Mutations in a nanobody designed against a Verrucomicrobiota histidine kinase domain

The target is a signal transduction histidine kinase subgroup 3 dimerisation and phosphoacceptor domain-containing protein from Verrucomicrobiota.

Target sequence, possibly a single domain: MSEISKGPGEPSLSAEELYRELHDGLCQSITASLFFAQNLRSRLQKADHRDEGLLDLADKVVNAATNATTDMRVLLKKLASDQPIPGNAAGRKGQD

Starting nanobody, numbered sequentially rather than by an antibody scheme: EVQLVESGGGLVQAGGSLRLSCVASGITVETSLIAWYRQPPGNERDWVATINRRGINYADSVKGRFTVSRDNAKNTLYLQMNSLEPEDTATYYCWDFMDDIWGQGTLVTVSS

Predicted structure:
């Protein structure tokens, strides 16, 4: 097997930089998407005439967004565990 | 152990203002992704606003009326609510993304 250990050779973000970009940027968008999807589902559930097809679709969107949020959290925790001091993920403030 | 404690809820007339606090321990609010949510009576939780180190995002329904800020020395997040409307009536929670932890909530009731 080839020993090619990195991609096309362009400089990439360090693990710390990647963590910060994901946590400070993308996570905010992903979590907002989840919450708007939940709000949409809630409004469809409370409509006078329920559209079961739209409700099913909304459920699927919420589930997909939930999974994306969960996967992001797992990834961020892995990135934070490889750093000496986790910045945004698991602050250590307040320890005795 | 991560803990979030909301306070500052109460009864207020429409058009009024209220300031909520979320005191955190076990995390550092300055560098955390923390959100405010609210749960109207008989409804699911709705996202209100999110803060991290780079900025703040607001739900459209509260933009321009609500402001998030933080006091890093007190490890506390604030939600300043102005121009309150009866539909803002809800239990307000703060939520920590990384630990998936919620506070106990603080009830805000806006009367017409």
């Amino acid at each position: 097997m080839s020993e090619i250990s990195k991609g096309p050779g362009e400089p990439s973000l360090s693990a710390e930089e990647l963590y910060r970009e994901l946590h400070d940027g993308l996570c905010q968008s992903i979590t907002a998407s989840l919450f708007f999807a939940q709000n949409l589902r809630s409004r469809l559930q409370k409509a006078d005439h329920r559209d079961e097809g739209l409700l099913d679709l909304a459920d699927k969107v919420v589930n997909a967004a939930t999974n994306a949020t969960t996967d992001m959290r797992v990834l961020l925790k892995k990135l934070a565990s490889d750093q000496p001091i986790p910045g945004n993920a698991a602050g250590r403030k307040g320890q005795d | 152990e991560v803990q979030l404690v909301e306070s500052g809820g109460g009864l207020v007339q429409a058009g009024g203002s209220l300031r909520l606090s979320c005191v955190a321990s076990g995390i550092t609010v300055e560098t955390s992704l923390i959100a405010w949510y609210r749960q109207p009576p008989g409804n699911e939780r709705d996202w209100v606003a999110t803060i991290n180190r780079r900025g703040i995002n607001y739900a459209d329904s509260v933009k321009g009326r609500f402001t998030v800020s933080r006091d890093n020395a007190k490890n506390t997040l604030y939600l300043q609510m102005n121009s309150l409307e009866p539909e803002d009536t809800a239990t307000y929670y703060c939520w920590d993304f990384m630990d998936d932890i919620w506070g106990q909530g603080t009830l805000v009731t806006v009367s017409s």

All structures and binding outcomes described here are computed, and none comes from an experiment.

(1) Aspartate in place of Ser32, in the binder's CDR1, leaves predicted binding about the same. Both side chains only graze the target's His23, so the added charge appears to have little to engage. The starting sequence remains the working design.

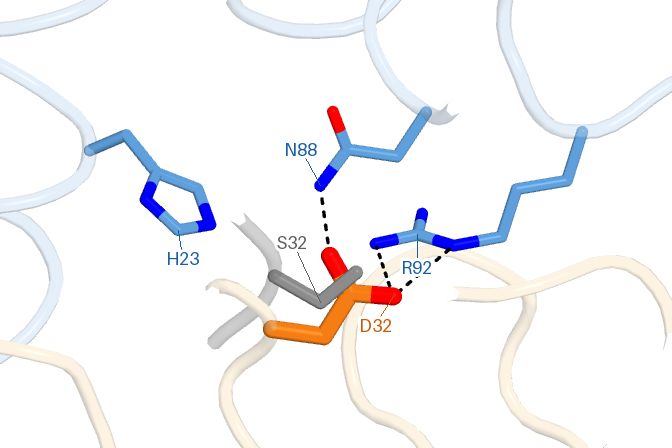
Aspartate in place of Ser32 near target His23, Asn88 and Arg92, with the old side chain gray, the new one orange and target residues blue. Only one of the repeated predictions is pictured each time, with dashes for its possible hydrogen bonds; the description keeps to bonds found in a majority of the models.

(2) Asparagine in place of Thr50, in CDR2, gives a predicted gain. Threonine makes only marginal contact with the target's Gln28, whereas asparagine rests against the target's Phe35. Its flat amide may fit well beside that aromatic ring. This variant becomes the working design.

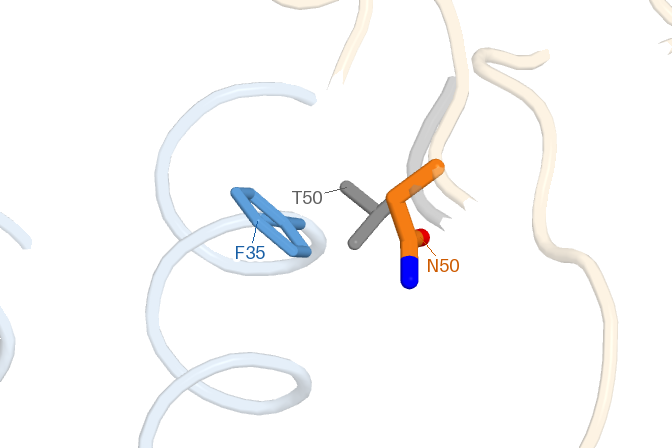
Asparagine in place of Thr50 beside target Phe35, with the old binder overlaid on the new pose.

(3) With leucine in place of Ala35, in CDR1, the binder is predicted to bind far more weakly. Alanine sits against the target's Phe35, but leucine loses that contact and only brushes the target's Thr31. The binder moves, its Leu33 gaining contact and a backbone hydrogen bond with target His23, and its Asp46 a hydrogen bond to target Asn39. Leucine probably needs more room than the site offers, and alanine stays.

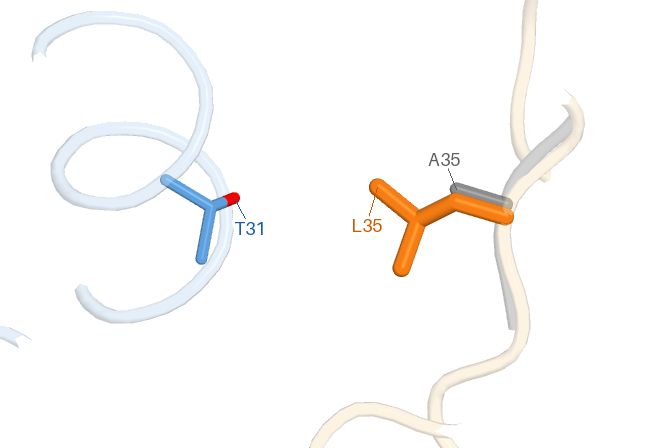
Leucine in place of Ala35 near target Thr31, with the old binder overlaid on the new pose.

(4) Serine in place of the binder's Ala35 brings a predicted loss. Both residues lie against the target's Phe35, so the contacts alone do not explain it. A hydroxyl may be costly to bury where a plain methyl suits the ring. Alanine is again retained.

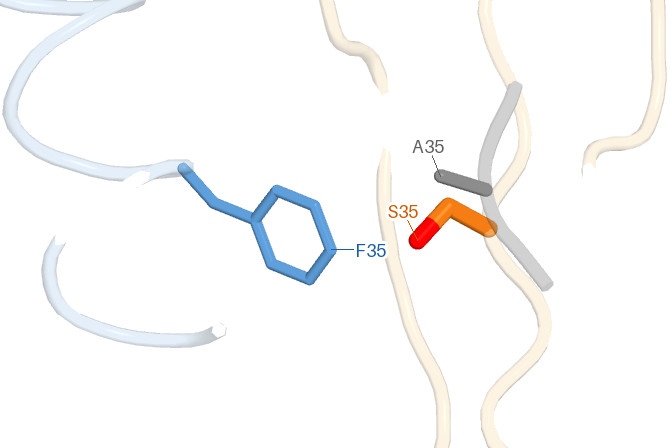
Serine in place of Ala35 beside target Phe35.

(5) Tyrosine in place of Arg54, in CDR2, makes no appreciable difference to predicted binding. Arginine contacts the target's Gly25 and Gln28 and hydrogen-bonds to Ser29 and the Gly25 backbone. Tyrosine keeps the Gln28 contact and leans on the target's Asp24, bonding to its backbone. One set of interactions seems to compensate for the other, and arginine stays.

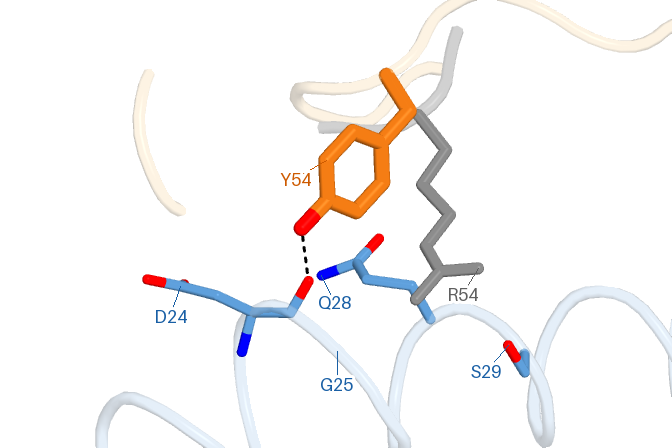
Tyrosine in place of Arg54 with target Asp24, Gly25, Gln28 and Ser29.

(6) Isoleucine in place of Leu33, phenylalanine in place of Ala59 and leucine in place of Phe97 together produce a large predicted loss. The binder's Ile33 adds target Gln28 to an existing Cys27 contact, and its Phe59 meets target Asn39 more fully. In CDR3, Leu97 keeps target Thr31, Thr69 and a backbone hydrogen bond to Arg73, but loses the ring's packing against Cys27, Arg73 and Leu76. That reduced coverage is a plausible cause, although no mutation is isolated. None is kept.

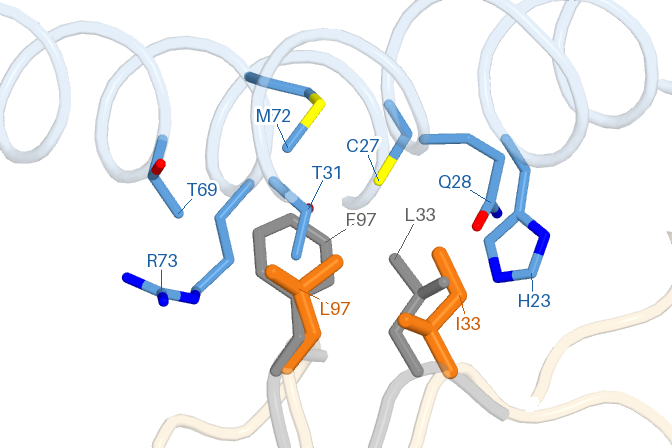
Leucine in place of Phe97 and isoleucine in place of Leu33, with target His23, Cys27, Gln28, Thr31, Thr69, Met72 and Arg73.

(7) With tyrosine in place of Phe97, the binder is predicted to bind more tightly. The ring still lies against the target's Cys27, Thr31, Thr69 and Arg73, and the binder's backbone still bonds to Arg73. Contact with target Leu76 lapses, but the new hydroxyl hydrogen-bonds to the backbone at Thr69 and Arg73. Adding polar anchoring while preserving the ring probably accounts for the improvement. Tyr97 joins Asn50 in the working design.

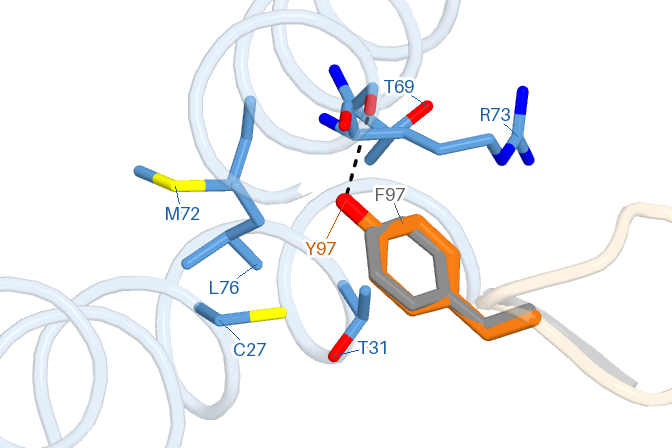
Tyrosine in place of Phe97 among target Cys27, Thr31, Thr69, Met72, Arg73 and Leu76.

(8) Threonine in place of Asn50, phenylalanine in place of Tyr97 and phenylalanine in place of Met98 yield a predicted loss. Phe97 reaches target Met72 and Leu76 but lacks the hydroxyl's bonds. Phe98 trades target His23 for Tyr19 and Lys77, keeping Leu76. Elsewhere, binder Asp99 gains a salt bridge to target Arg92, while binder Asp60 loses its hydrogen bond to target Asn39. Thr50 also contacts target Phe35 here, so that contact alone cannot explain asparagine's earlier advantage. Undoing two favorable mutations may be enough to cause the loss, leaving the effect of Phe98 unknown. The variant is set aside.

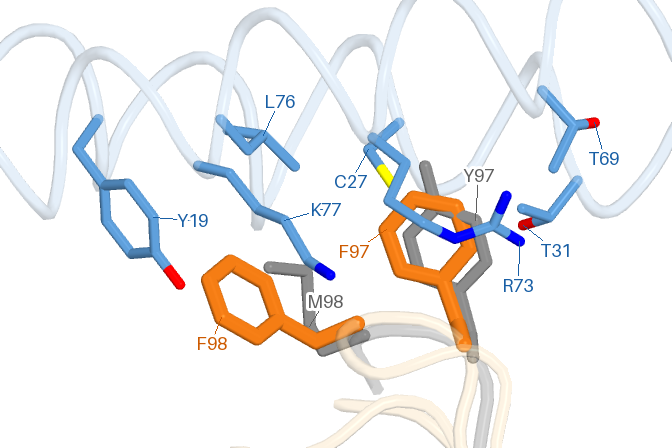
Phenylalanine in place of both Tyr97 and Met98, with target Tyr19, Cys27, Thr31, Thr69, Arg73, Leu76 and Lys77.

(9) Methionine in place of Leu33, in CDR1, is predicted to be neutral. The side chain exchanges the target's Thr31 and Phe35 for His23, Cys27 and Gln28. Binder Arg53 and Arg54 gain backbone-mediated hydrogen bonds to target Gln28 and Gly25, respectively. The site seems to accept more than one nonpolar shape, and leucine remains.

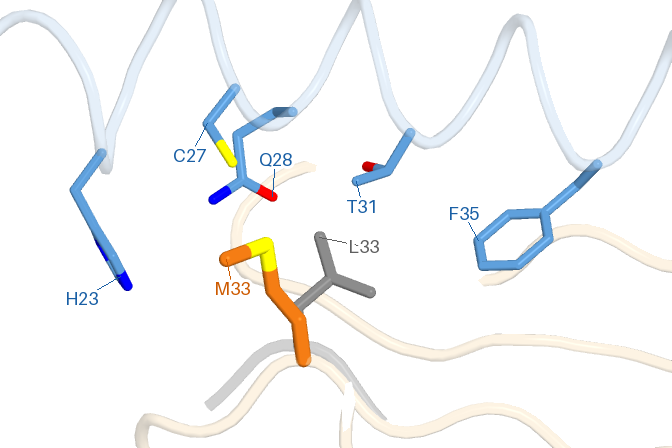
Methionine in place of Leu33 with target His23, Cys27, Gln28, Thr31 and Phe35.

(10) Serine in place of the binder's Thr31, in CDR1, has little effect on predicted binding. Either residue scarcely reaches the target's His23, suggesting that threonine's methyl contributes little. The working design is unchanged.

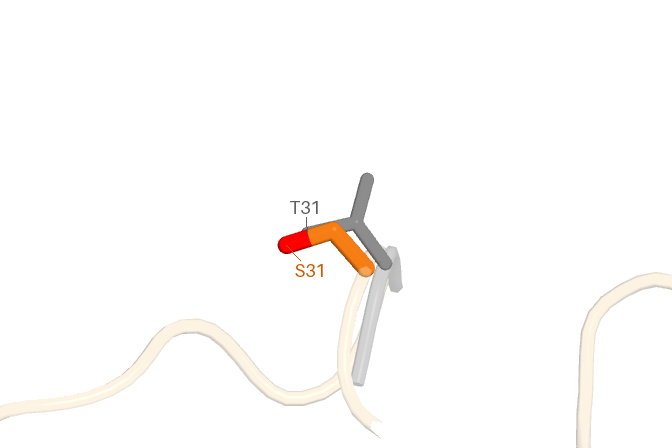
Serine in place of binder Thr31, with no target residue near enough to be drawn.

(11) With glutamine in place of Asp99, in CDR3, predicted binding holds steady. Both residues make only glancing contact with the target's Lys77, although the neighboring binder Met98 gains a backbone hydrogen bond to it. The negative charge appears dispensable, but the mutation is not adopted.

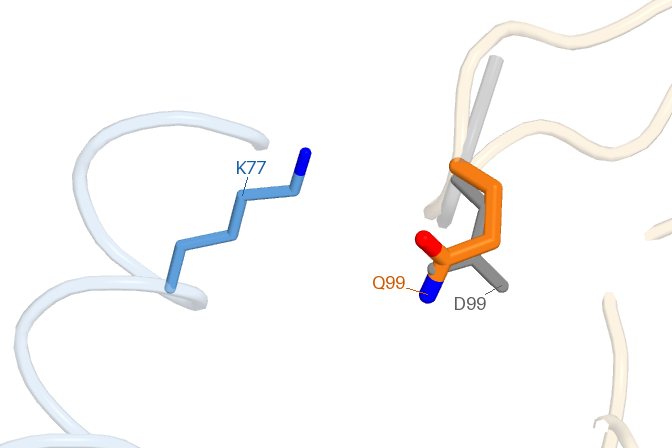
Glutamine in place of Asp99 near target Lys77.

(12) Asparagine in place of Asp100, also in CDR3, gives neither a predicted gain nor a loss. Acid and amide both rest against the target's Arg73 without a salt bridge, so shape may matter more than charge here. Aspartate stays.

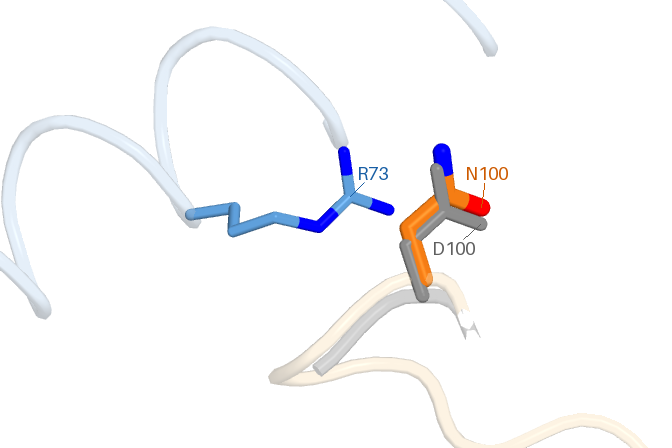
Asparagine in place of Asp100 beside target Arg73.

(13) Isoleucine in place of Leu33, serine in place of Asn52 and lysine in place of Arg54 combine for a predicted gain. Ile33 gives up target Phe35, keeps Thr31 and adds Cys27 and Gln28. In CDR2, Ser52 preserves the hydrogen bond to target Gln28 with less bulk, and Lys54 lies against Gln28 as arginine does. Binder Met98 also gains a backbone hydrogen bond to target Lys77. The trio may fit better around Gln28, but no member can be credited alone, and Ile33 also appears in the unfavorable variant 6. All three enter the working design.

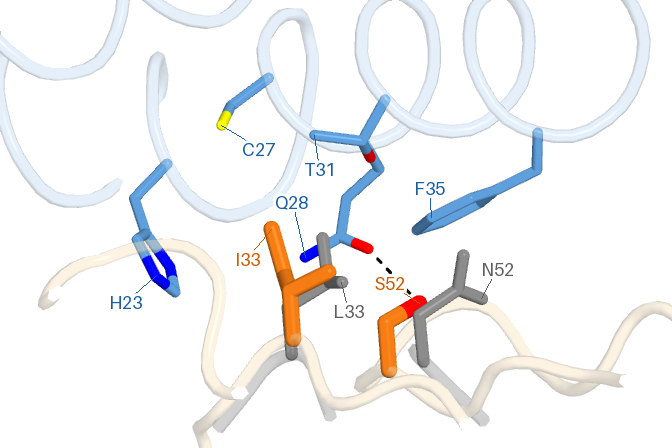
Isoleucine in place of Leu33 and serine in place of Asn52, with target His23, Cys27, Gln28, Thr31 and Phe35.

(14) Isoleucine in place of Asn50 causes a large predicted loss. The side chain leaves the target's Phe35 for Gln28 and Thr31, and the binder settles in a different position. Its Ile33 loses those same two target residues, its Ala35 loses Phe35, and its Arg53 approaches the like-charged target Arg20. The branched, nonpolar side chain seems to displace its neighbors, so asparagine is kept.

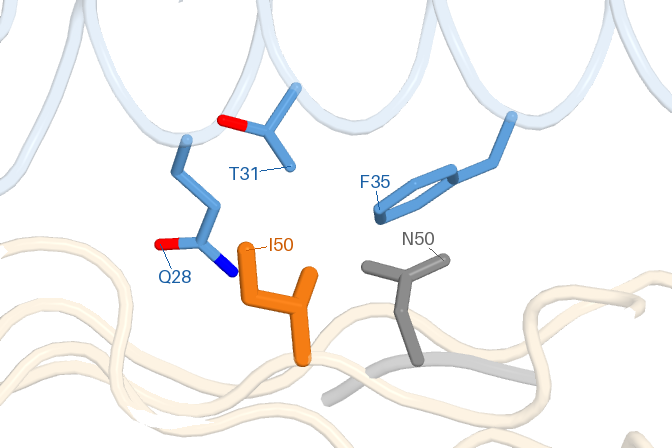
Isoleucine in place of Asn50 with target Gln28, Thr31 and Phe35.

(15) Asparagine in place of Gly55, in CDR2, leaves predicted binding essentially level. Glycine has no consistent target contact, and asparagine only skims the target's Gln28. Binder Ile33, Trp47 and Lys54 lose contact with target Cys27, Gln38 and Gln28, respectively, without an evident penalty. Glycine remains.

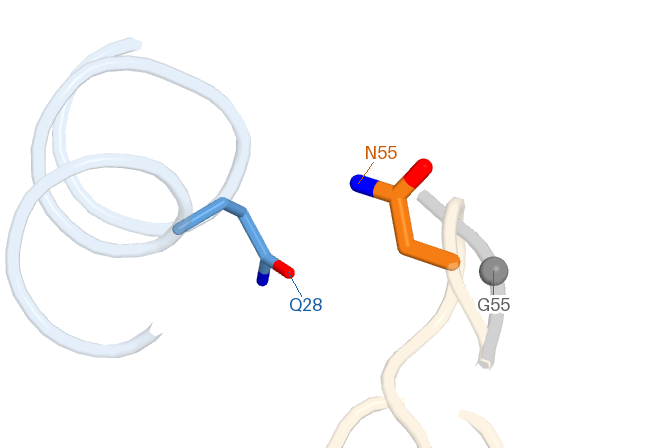
Asparagine in place of Gly55 near target Gln28.

(16) A variant with valine in place of Ala35 is predicted to bind much more weakly. Valine still touches the target's Phe35, but binder Tyr37 no longer does, and binder Ile33 loses target Cys27 and Thr31. The extra methyl groups may hold the surfaces apart. Together with the leucine and serine variants, this suggests a need for a residue both small and nonpolar, and alanine stays.

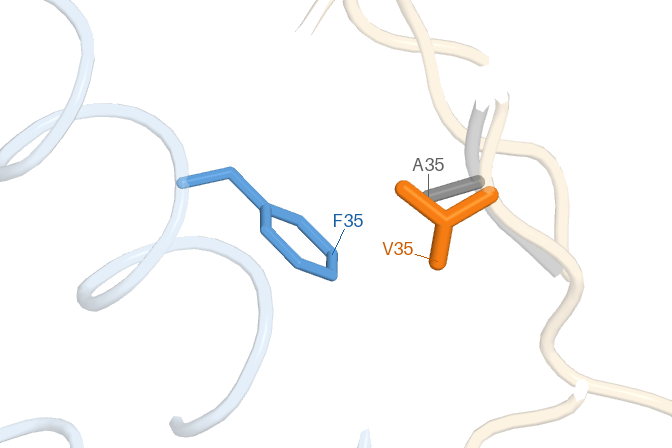
Valine in place of Ala35 beside target Phe35.

(17) Aspartate in place of Ser32, now in the updated working design, again leaves predicted binding about the same. Serine has no stable target contact here, and aspartate just brushes the target's His23. Binder Ile33 gains contact with target Phe35 to no clear benefit, and serine is retained.

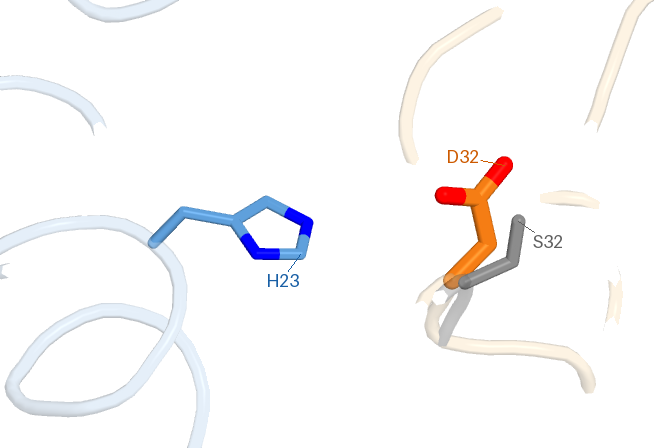
Aspartate in place of Ser32 near target His23.

(18) Leucine in place of Asn50, valine in place of Asn57 and isoleucine in place of Ala59, all in CDR2, lead to a large predicted loss. Leu50 spreads across target Gln28, Thr31, Ala32 and Phe35, while Val57 keeps the contact with target Phe36 and Ile59 stays marginal to target Asn39. The binder repositions, forming new contacts from Trp47, Ser52 and Arg53. However, its Ile33 loses target Gln28 and Thr31, and its Tyr37 loses a hydrogen bond to target Gln38. The resemblance to variant 14 points to crowding at position 50, though the other mutations may contribute. None is carried forward.

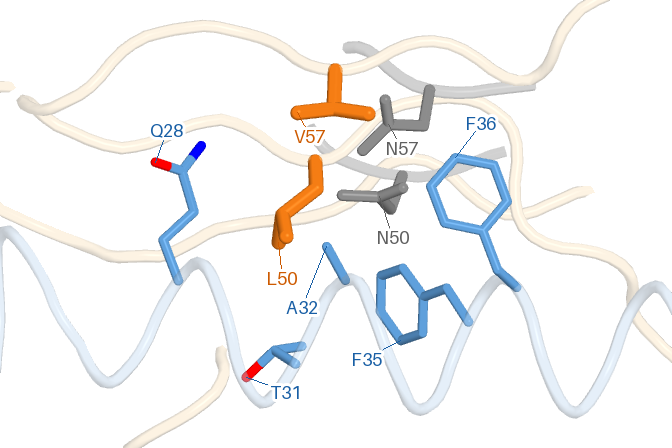
Leucine in place of Asn50 and valine in place of Asn57, with target Gln28, Thr31, Ala32, Phe35 and Phe36.

The best design overall is variant 13, which carries Ile33, Asn50, Ser52, Lys54 and Tyr97. It is predicted to bind far more tightly than the starting nanobody, with a confidently modelled interface.

Final sequence: EVQLVESGGGLVQAGGSLRLSCVASGITVETSIIAWYRQPPGNERDWVANISRKGINYADSVKGRFTVSRDNAKNTLYLQMNSLEPEDTATYYCWDYMDDIWGQGTLVTVSS

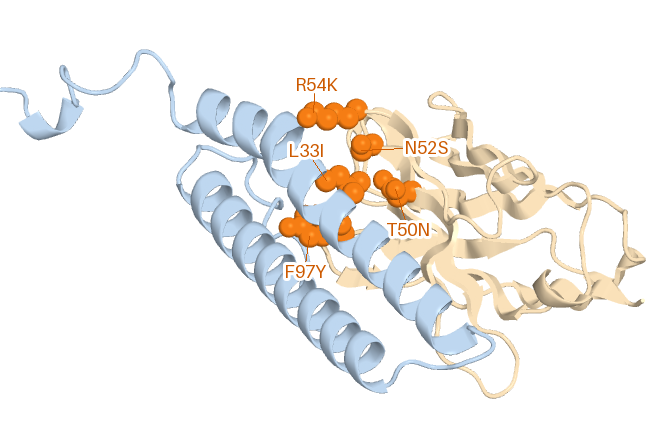
The whole final complex, with the target pale blue, the binder pale orange and side chains that differ from the start as orange spheres.

The predictions favor a binder that closely surrounds the target's helical Phe35, using the aromatic Tyr37, Trp47 and Trp95, a small nonpolar Ala35 and a compact polar Asn50. They also favor tyrosine at binder position 97, whose ring covers target Cys27, Thr31, Thr69 and Arg73 while its hydroxyl bonds to the backbone. Around target Gln28, the preferred combination is nonpolar Ile33, hydrogen-bonding Ser52 and long-chained Lys54. Salt bridges from binder Asp46, Arg53 and Asp60 to target Lys46, Asp24 and Arg43, respectively, complete the modelled interface, though their importance is untested. Binder positions 31, 32, 55, 99 and 100 tolerate the polar replacements tried without predicted benefit. The changes to avoid are added bulk or polarity at position 35, bulky aliphatic residues at position 50 and, probably, loss of the ring at position 97.